# Side-chain choices in a minibinder against a Uma2 family endonuclease

The target, a Uma2 family endonuclease from Cytophagia (possibly one domain of it): METANHDLIEEYHSEDIMSVNHSKLIHRLCVALNRYEDQYDILPELELELSTVKCKPDISIYNHLMVDWLNDVIFYSKPPITAVEILSPRQALTELTDKAYKQYFPAGVLSVWLIIPVLQNAYILFPDGSKQVFTKGQLIDSVTGIELDLDLLFR

The starting design, a 93-residue minibinder: NNKTLRFVLDFDGGKATLTVVLAPEYVMAALVQGEKAVVVGFLKKDDDDDDDIEFDINVLIVTDDEDFVKFAEKLEPLLLELAKEFMKELKKQ

Predicted structure:
Amino acid sequence: METANHDLIEEYHSEDIMSVNHSKLIHRLCVALNRYEDQYDILPELELELSTVKCKPDISIYNHLMVDWLNDVIFYSKPPITAVEILSPRQALTELTDKAYKQYFPAGVLSVWLIIPVLQNAYILFPDGSKQVFTKGQLIDSVTGIELDLDLLFR
Amino acid sequence: NNKTLRFVLDFDGGKATLTVVLAPEYVMAALVQGEKAVVVGFLKKDDDDDDDIEFDINVLIVTDDEDFVKFAEKLEPLLLELAKEFMKELKKQ
Repeated sequence: METANHDLIEEYHSEDIMSVNHSKLIHRLCVALNRYEDQYDILPELELELSTVKCKPDISIYNHLMVDWLNDVIFYSKPPITAVEILSPRQALTELTDKAYKQYFPAGVLSVWLIIPVLQNAYILFPDGSKQVFTKGQLIDSVTGIELDLDLLFR
Repeated sequence: NNKTLRFVLDFDGGKATLTVVLAPEYVMAALVQGEKAVVVGFLKKDDDDDDDIEFDINVLIVTDDEDFVKFAEKLEPLLLELAKEFMKELKKQ
């Protein structure tokens, strides 16, 4: 009993402490994206083993991901169409942009959302180096056709 | 602790918004006009010398408008000085 509880605590790693706002945004993003669940699979906190890196995007968006409740998978190996990253209070911008350009895009990810909570804005990065900024109203990702309301996300 | 400053600046005959967030461990600034943005992050370096305030400075540029980028670059030294002064005031507390 005590050993099992100790192992669970170590598995969550105190070094990567999730902040209140970061956690709130994961929830609100999942709620906003739920309208697309017939088109996409939306997976928060999925551990990935991509060709370039082991990683855990805040949210991974897949065109189709087979779920088998009887045969689970850890360290999923296929890149998502879109990876969503929320900047933490102790995290440098370059940690996320480097992840996008050096790891996600070479592995086959097609868009990366970079959300900066303290500025209440979002950016979409693309493999060709193009970028978009969204400061209010609708965020629109041309790769997926997904739209969401930033004003509702940051309310 | 945190302060948010907002400025409306003139650029190219229109209005650009500069948002600056001052927090104990970082300063984040974004200059935005329509679909153009420059974001500058000043992340306080580790505390191996408390007398000197140093930052890792990182930039995200969302535009091909070189004049907009140059405009943002003129603001960076002012933002750096503001970040340093803010961190000095926090140490007095």

The site comprised the target's loop from Pro89 to Ala92, a hydrophobic patch formed by helical Leu93, Val118 and Leu119, and strands carrying Tyr123 and Lys131 to Val133. The binder covered it with mostly nonpolar side chains from strands 2 to 5. Every structure and effect described here came from computational modelling of the interface, not from measurement. Each round was compared with the baseline, the best design up to that point.

## The target strand at Lys131 and Val133

Round 1, A37K, was predicted to be severely damaging. Ala37, on binder strand 4, had rested against the target's Val133, and with lysine there the binder could not be placed reliably. A long, charged side chain probably fitted poorly where a methyl group had met a nonpolar surface.

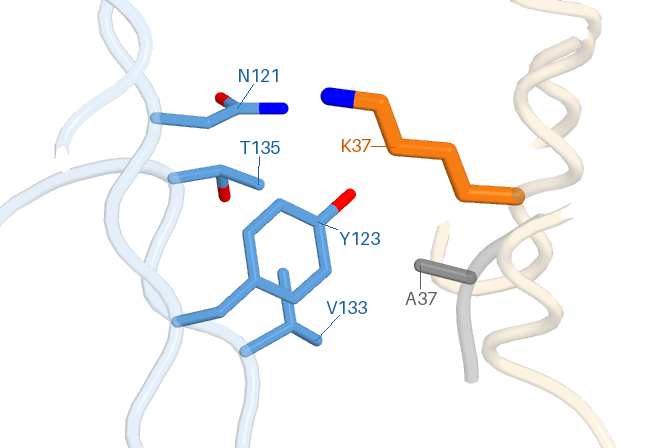
A37K near the target's Tyr123, Val133 and Thr135, with the old side chain in gray, the new one in orange and target residues in blue. The close-ups each come from a single predicted structure, whose polar contacts are dashed; the text counts only contacts that most of the models share.

In round 2, K36V+I61S was computed to be unfavorable. Binder position 36 on strand 4 still only grazed the target's Val133, and position 61 on strand 5 kept its backbone hydrogen bond to Lys131, so the contacts did not explain the decline. Serine favors strands less than isoleucine does, but neither substitution was tested alone.

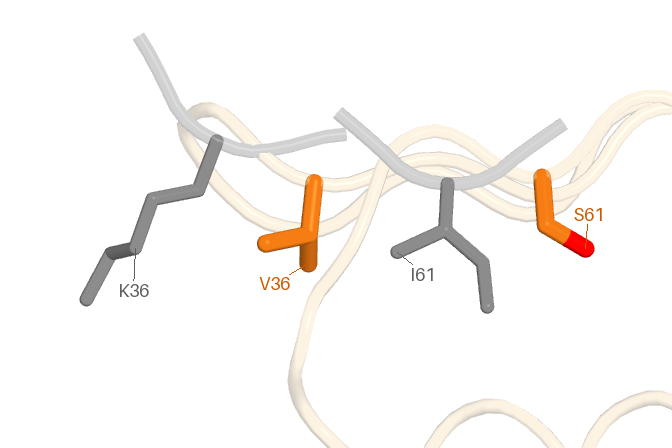
K36V+I61S, with no target residue close enough to be drawn.

## The Leu93 patch and its neighboring loop

Round 3 made two substitutions on strand 3, Y26W+M28I, and was predicted to be advantageous. The binder's Tyr26 had touched the target's Pro89 and Val118; tryptophan kept Val118 and met Arg90 in place of Pro89. Like methionine before it, Ile28 contacted the target's Leu93 and Leu119, but it exchanged Val118 for Ile116. A broad ring can lie along an arginine, and isoleucine suits both a strand and an aliphatic patch, so either could have helped. The pair entered the baseline.

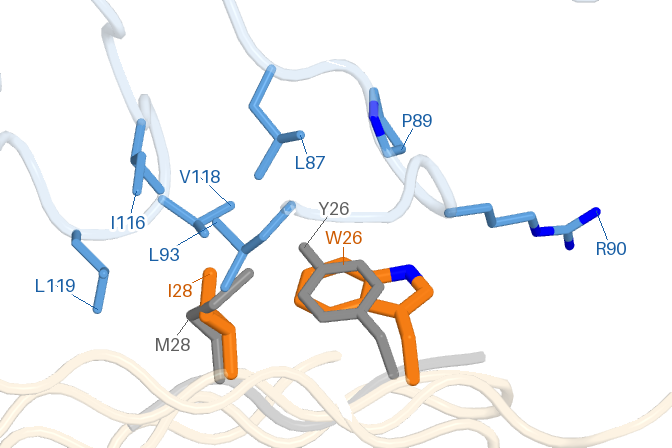
Y26W+M28I among the target's Pro89, Arg90, Leu93, Ile116, Val118 and Leu119.

G41F, in round 4, was computed to be strongly unfavorable. Gly41 on binder strand 4 had just reached the target's Leu93, yet phenylalanine found no lasting contact and the binder shifted. New contacts formed with the target's Pro89, Ala92 and Val133, while binder Trp26 left Arg90 and Val118 and binder Thr19 left Leu119. The rigid ring apparently could not be housed in the original arrangement.

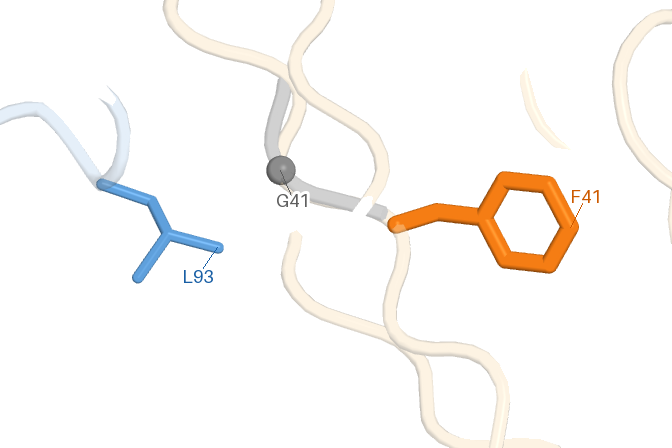
G41F beside the target's Leu93.

For round 5, L43V+N58H, the prediction was unfavorable. On binder strand 4, Leu43 had reached the target's Arg90 and Ala92, whereas the shorter valine reached only Ala92. On strand 5, histidine stayed against the target's Thr94 but lost Asn58's packing with Leu93 and hydrogen bond to its backbone. Binder Trp26 also traded Arg90 for a bond to the Pro89 backbone. Reduced coverage of this region may have been the cost, with either substitution responsible.

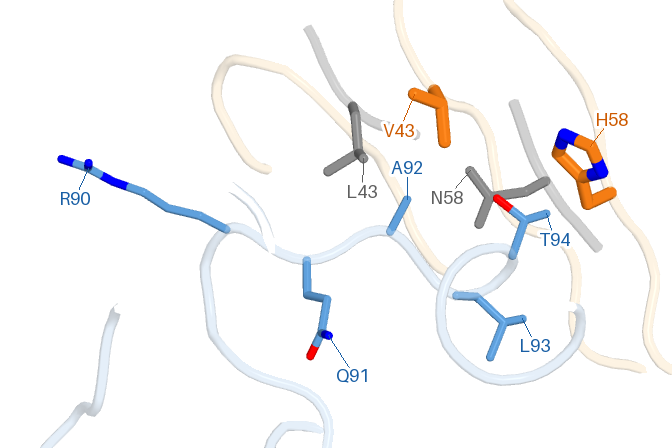
L43V+N58H along the target's stretch from Arg90 to Thr94.

## The binder's sheet and its periphery

Round 6 combined L43M+L60Q and was predicted to be highly damaging. The binder's Leu43 had lain against Arg90 and Ala92 in the target loop, and Leu60, on strand 5, against Tyr123 and Lys131. No dependable complex emerged for the variant. Replacing both leucines with more flexible side chains, one of them polar, may have loosened two separate contact areas at once.

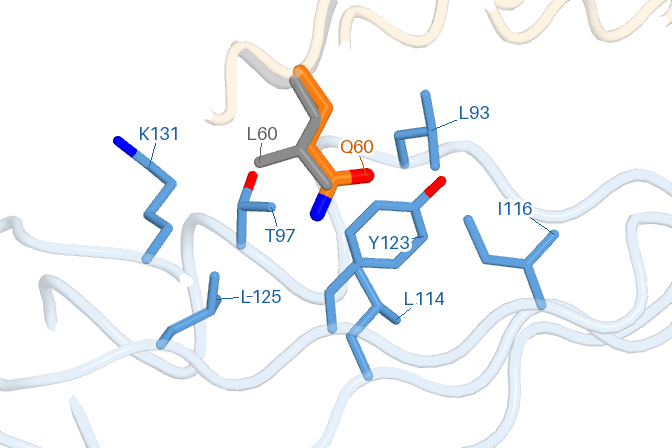
L60Q laid onto the earlier design's pose, near the target's Leu93, Tyr123 and Lys131.

The loop substitution E25Y, in round 7, was computed to be very unfavorable. The binder's Glu25 had only brushed the target's Arg90, and tyrosine made no consistent contact. Neighboring Trp26 left Arg90 and bonded to the Pro89 backbone. Removing a negative charge near the arginine may have mattered more than the faint original contact suggested.

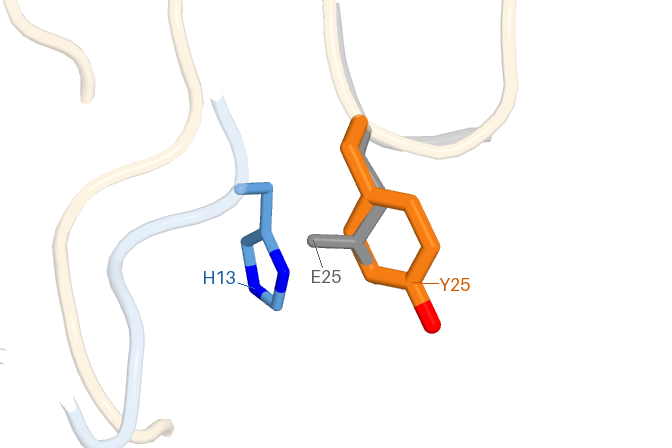
E25Y with the target's His13, the old binder laid onto the new pose.

Round 8 introduced A30W, which was predicted to be severely damaging. Ala30 on binder strand 3 had sat against the target's Leu119, and the tryptophan variant had no well-defined docking position. Both side chains are hydrophobic, so lack of room was the likelier problem.

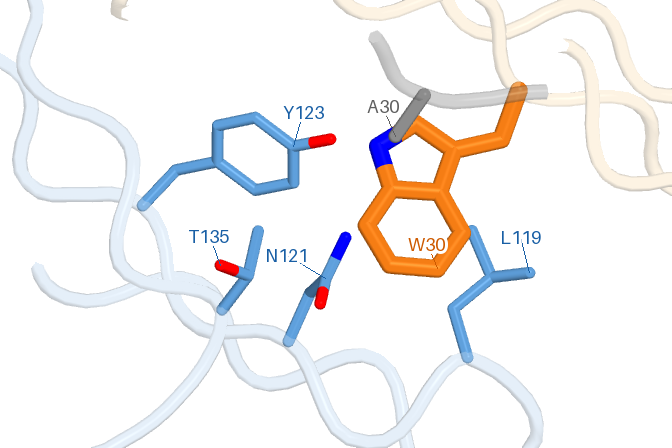
A30W near the target's Leu119, Asn121, Tyr123 and Thr135.

In round 9, L78K was predicted to be tolerated, with essentially no change. Neither leucine nor lysine at this position in binder helix 1 engaged the target consistently, which probably explained the indifference to a new charge. The baseline kept leucine.

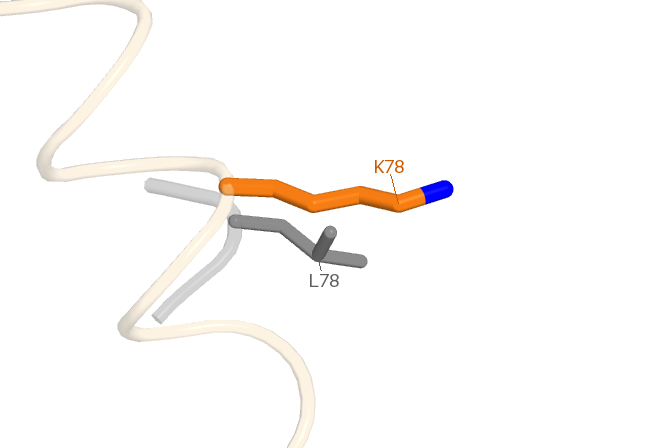
L78K, with no target residue near enough to appear.

L60R, in round 10, was also computed to be about neutral. The binder's Leu60 had packed against the target's Tyr123 and Lys131, whereas arginine only skimmed Lys131, and the binder moved. Its Asn2 and Trp26 gained hydrogen bonds to the target backbone at Pro89 and Arg90, while contacts with Val118, Leu119 and Val133 were lost. The gains may have offset the losses, so arginine was not simply standing in for leucine. It was not carried forward.

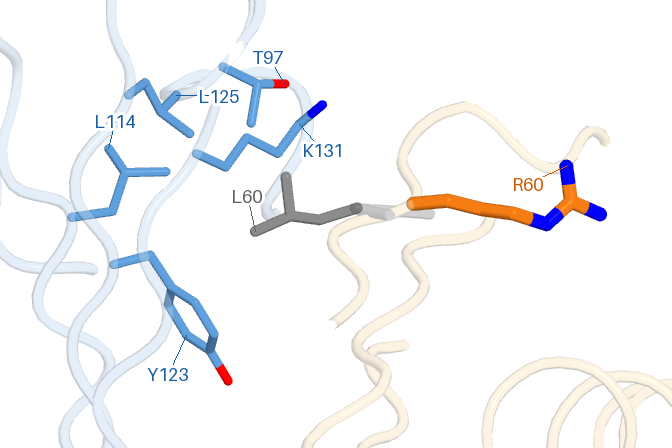
L60R near the target's Thr97, Tyr123, Leu125 and Lys131.

Round 11, V40E, was predicted to be highly damaging. Val40 on binder strand 4 had made only marginal contact with the target's Leu93, yet glutamate left the complex without a reliable arrangement. So slight a contact hardly explained this. Because side chains alternate sides along a strand, valine may instead have supported the binder's own core, where a charge would be costly.

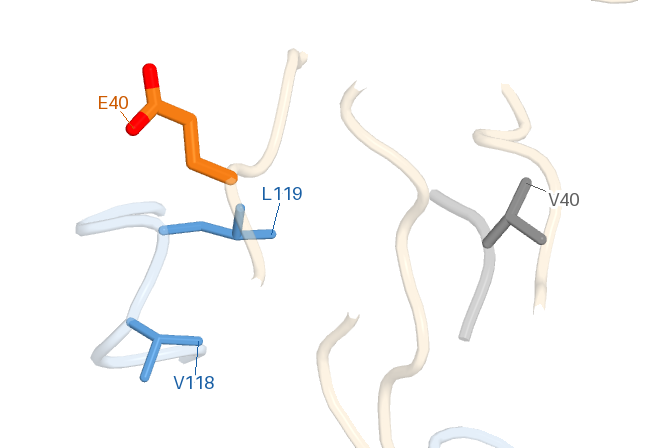
V40E laid onto the earlier design's pose, with the target's Val118 and Leu119.

With L60W in round 12, the computed effect was strongly unfavorable. Leucine's packing against the target's Tyr123 and Lys131 gave way to an uncertain placement of the whole binder. Flexible arginine had been accommodated here through a shift, whereas a wide, rigid indole perhaps had no comparable way to fit.

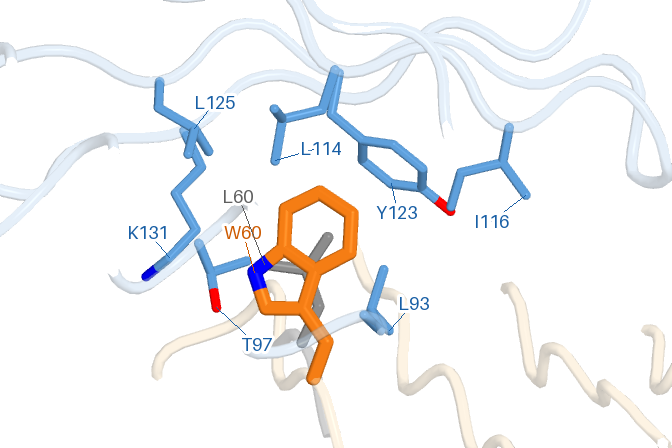
L60W among the target's Leu93, Leu114, Ile116, Tyr123 and Lys131.

## The surface from Arg90 to Thr94

Round 13 tried I28W and was predicted to be severely damaging. Binder Ile28 had contacted the target's Leu93, Ile116 and Leu119; tryptophan lost Ile116 and added Leu87 and Val118. Elsewhere, binder Asn58 gained hydrogen bonds to Thr94, but Thr19, Trp26 and Val39 came away from the target's Leu119, Arg90 and Leu93, respectively. The larger ring seemed to gain its contacts at the expense of the surrounding fit.

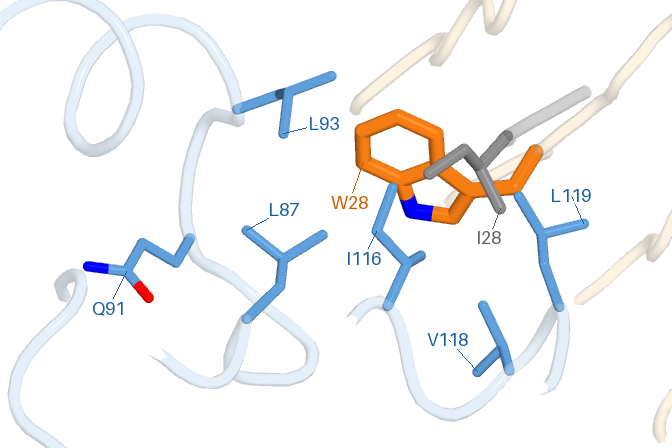
I28W among the target's Leu87, Leu93, Ile116, Val118 and Leu119.

In round 14, E25D was computed to be favorable. Where glutamate in the binder loop had scarcely met the target's Arg90, aspartate packed against it and formed a salt bridge. The charge was unchanged, so the benefit probably came from geometry, with a side chain one methylene shorter holding the carboxylate in a better position. Asp25 joined the baseline.

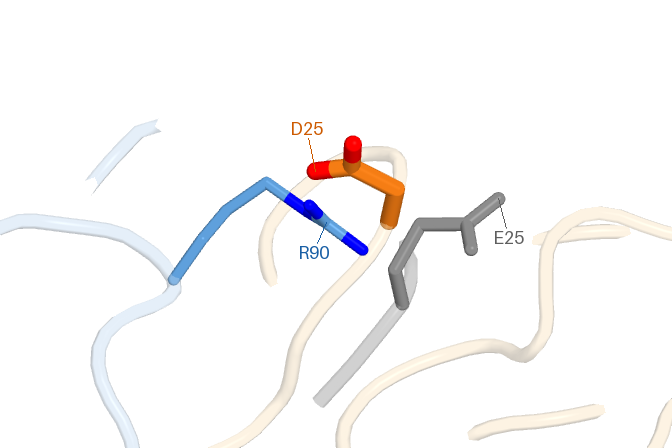
E25D beside the target's Arg90.

G41Q, in round 15, was predicted to be advantageous. Glycine had offered almost nothing to the target's Leu93, while glutamine lay against Ala92 and Leu93 and hydrogen-bonded to the backbone of Gln91 and Leu93. The binder's Asn58 gave up Ala92 and Leu93 and bonded to Thr94 instead. Unlike phenylalanine, a slender, flexible side chain could apparently enter this space and give the target backbone a polar partner. The substitution was carried forward.

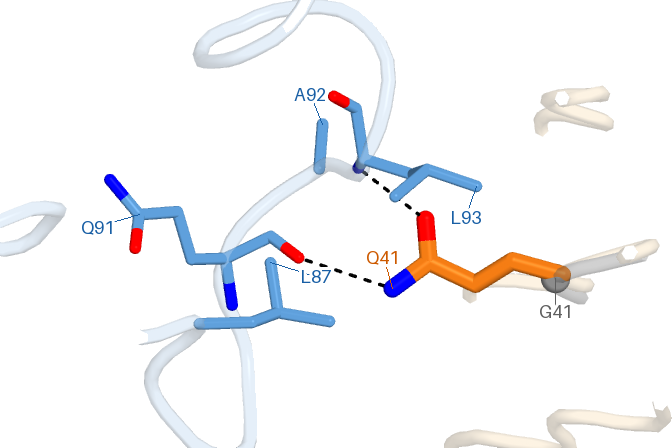
G41Q with the target's Leu87, Gln91, Ala92 and Leu93.

Round 16, L43E+N58F, was computed to be very unfavorable. Binder Glu43 kept leucine's contact with the target's Ala92 and added a hydrogen bond to its backbone. Phe58 spread over the target's Leu93, Thr94 and Thr97 but lost asparagine's hydrogen bond to Thr94. That loss, or partial burial of the new charge, may have contributed, though the contacts did not account for so large a decline.

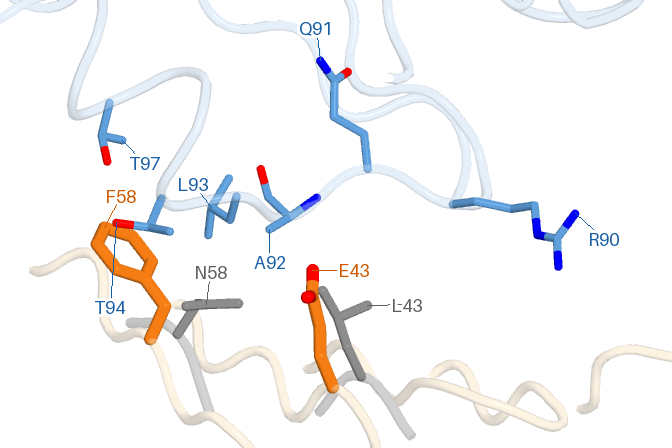
L43E+N58F near the target's Ala92, Leu93, Thr94 and Thr97.

## The flanks at Tyr123 and Val118

In round 17, V62W was predicted to be highly damaging. Val62 on binder strand 5 had contacted the target's Tyr123, Lys131, Gln132 and Val133, and tryptophan exchanged Gln132 for Leu125. Nearby, binder Leu60 moved from Tyr123 and Lys131 to Thr97, and Ile28 moved from Ile116 to Leu93. The added bulk probably displaced neighbors that had already fitted well.

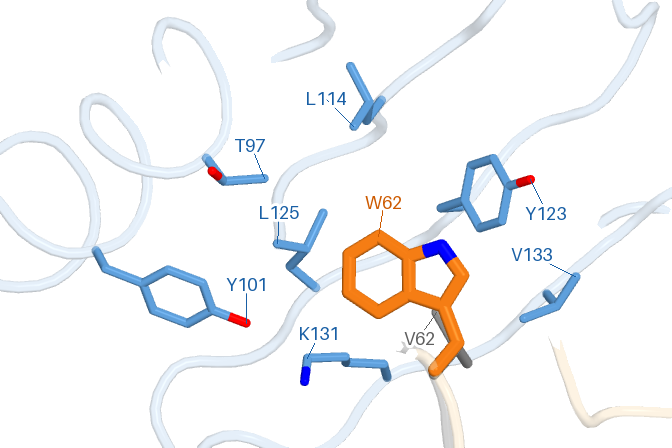
V62W among the target's Tyr123, Leu125, Lys131 and Val133.

Round 18, W26F, was predicted to be tolerated, with little difference from the baseline. Binder Trp26 had covered the target's Arg90 and Val118, whereas phenylalanine settled on Pro89. The position seemed to accept either aromatic ring, which cautioned against crediting tryptophan alone for round 3. Trp26 was retained.

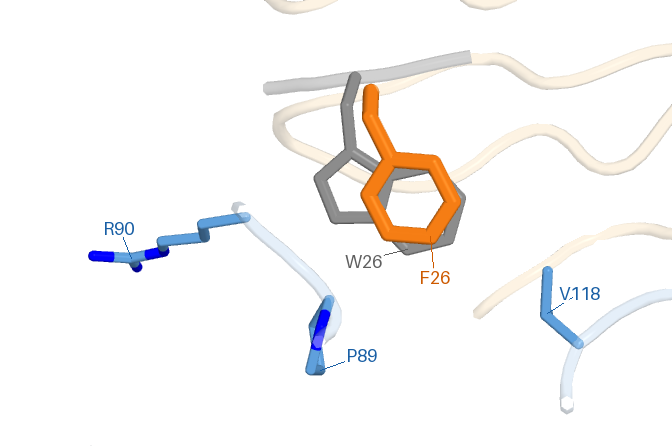
W26F with the target's Pro89, Arg90 and Val118.

## The interface as a whole

The best design came from round 15 and carried E25D+Y26W+M28I+G41Q. Its interface was modelled with confidence and computed to be far more favorable than the starting one.

Its sequence: NNKTLRFVLDFDGGKATLTVVLAPDWVIAALVQGEKAVVVQFLKKDDDDDDDIEFDINVLIVTDDEDFVKFAEKLEPLLLELAKEFMKELKKQ

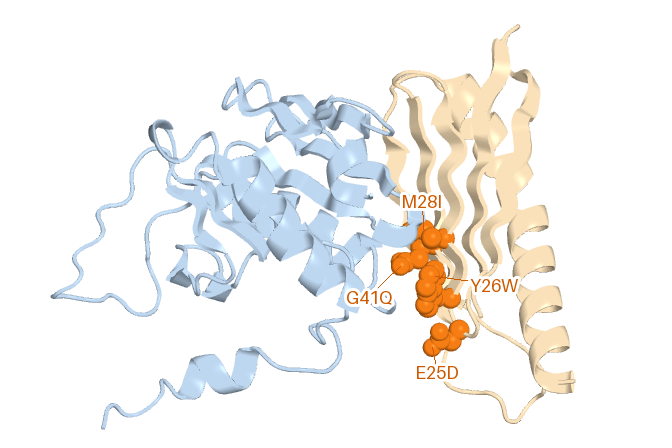
The whole final complex, with the target in pale blue, the binder in pale orange and side chains that differ from the start as orange spheres.

The predictions favored a sheet of small and medium nonpolar side chains over the target's hydrophobic surface. Binder Ile28 and Ala30 met Leu119, Val39 and Leu60 met Leu93 and Tyr123, and Ala37 and Val62 met Val133, beside a backbone hydrogen bond from Ile61 to Lys131. Around the target loop, they favored well-placed polar groups: aspartate at binder position 25 for Arg90, and glutamine at 41 for the backbone of Gln91 and Leu93. Tryptophan or phenylalanine served at 26, while the case for keeping Leu43 and Asn58 rested only on paired substitutions.

The predictions argued against large rings at binder positions 25, 28, 30, 41, 60 and 62, and against lysine at 37 or glutamate at 40. Overall, they preferred compact hydrophobic packing across the sheet, with a salt bridge and hydrogen bonds along the target loop.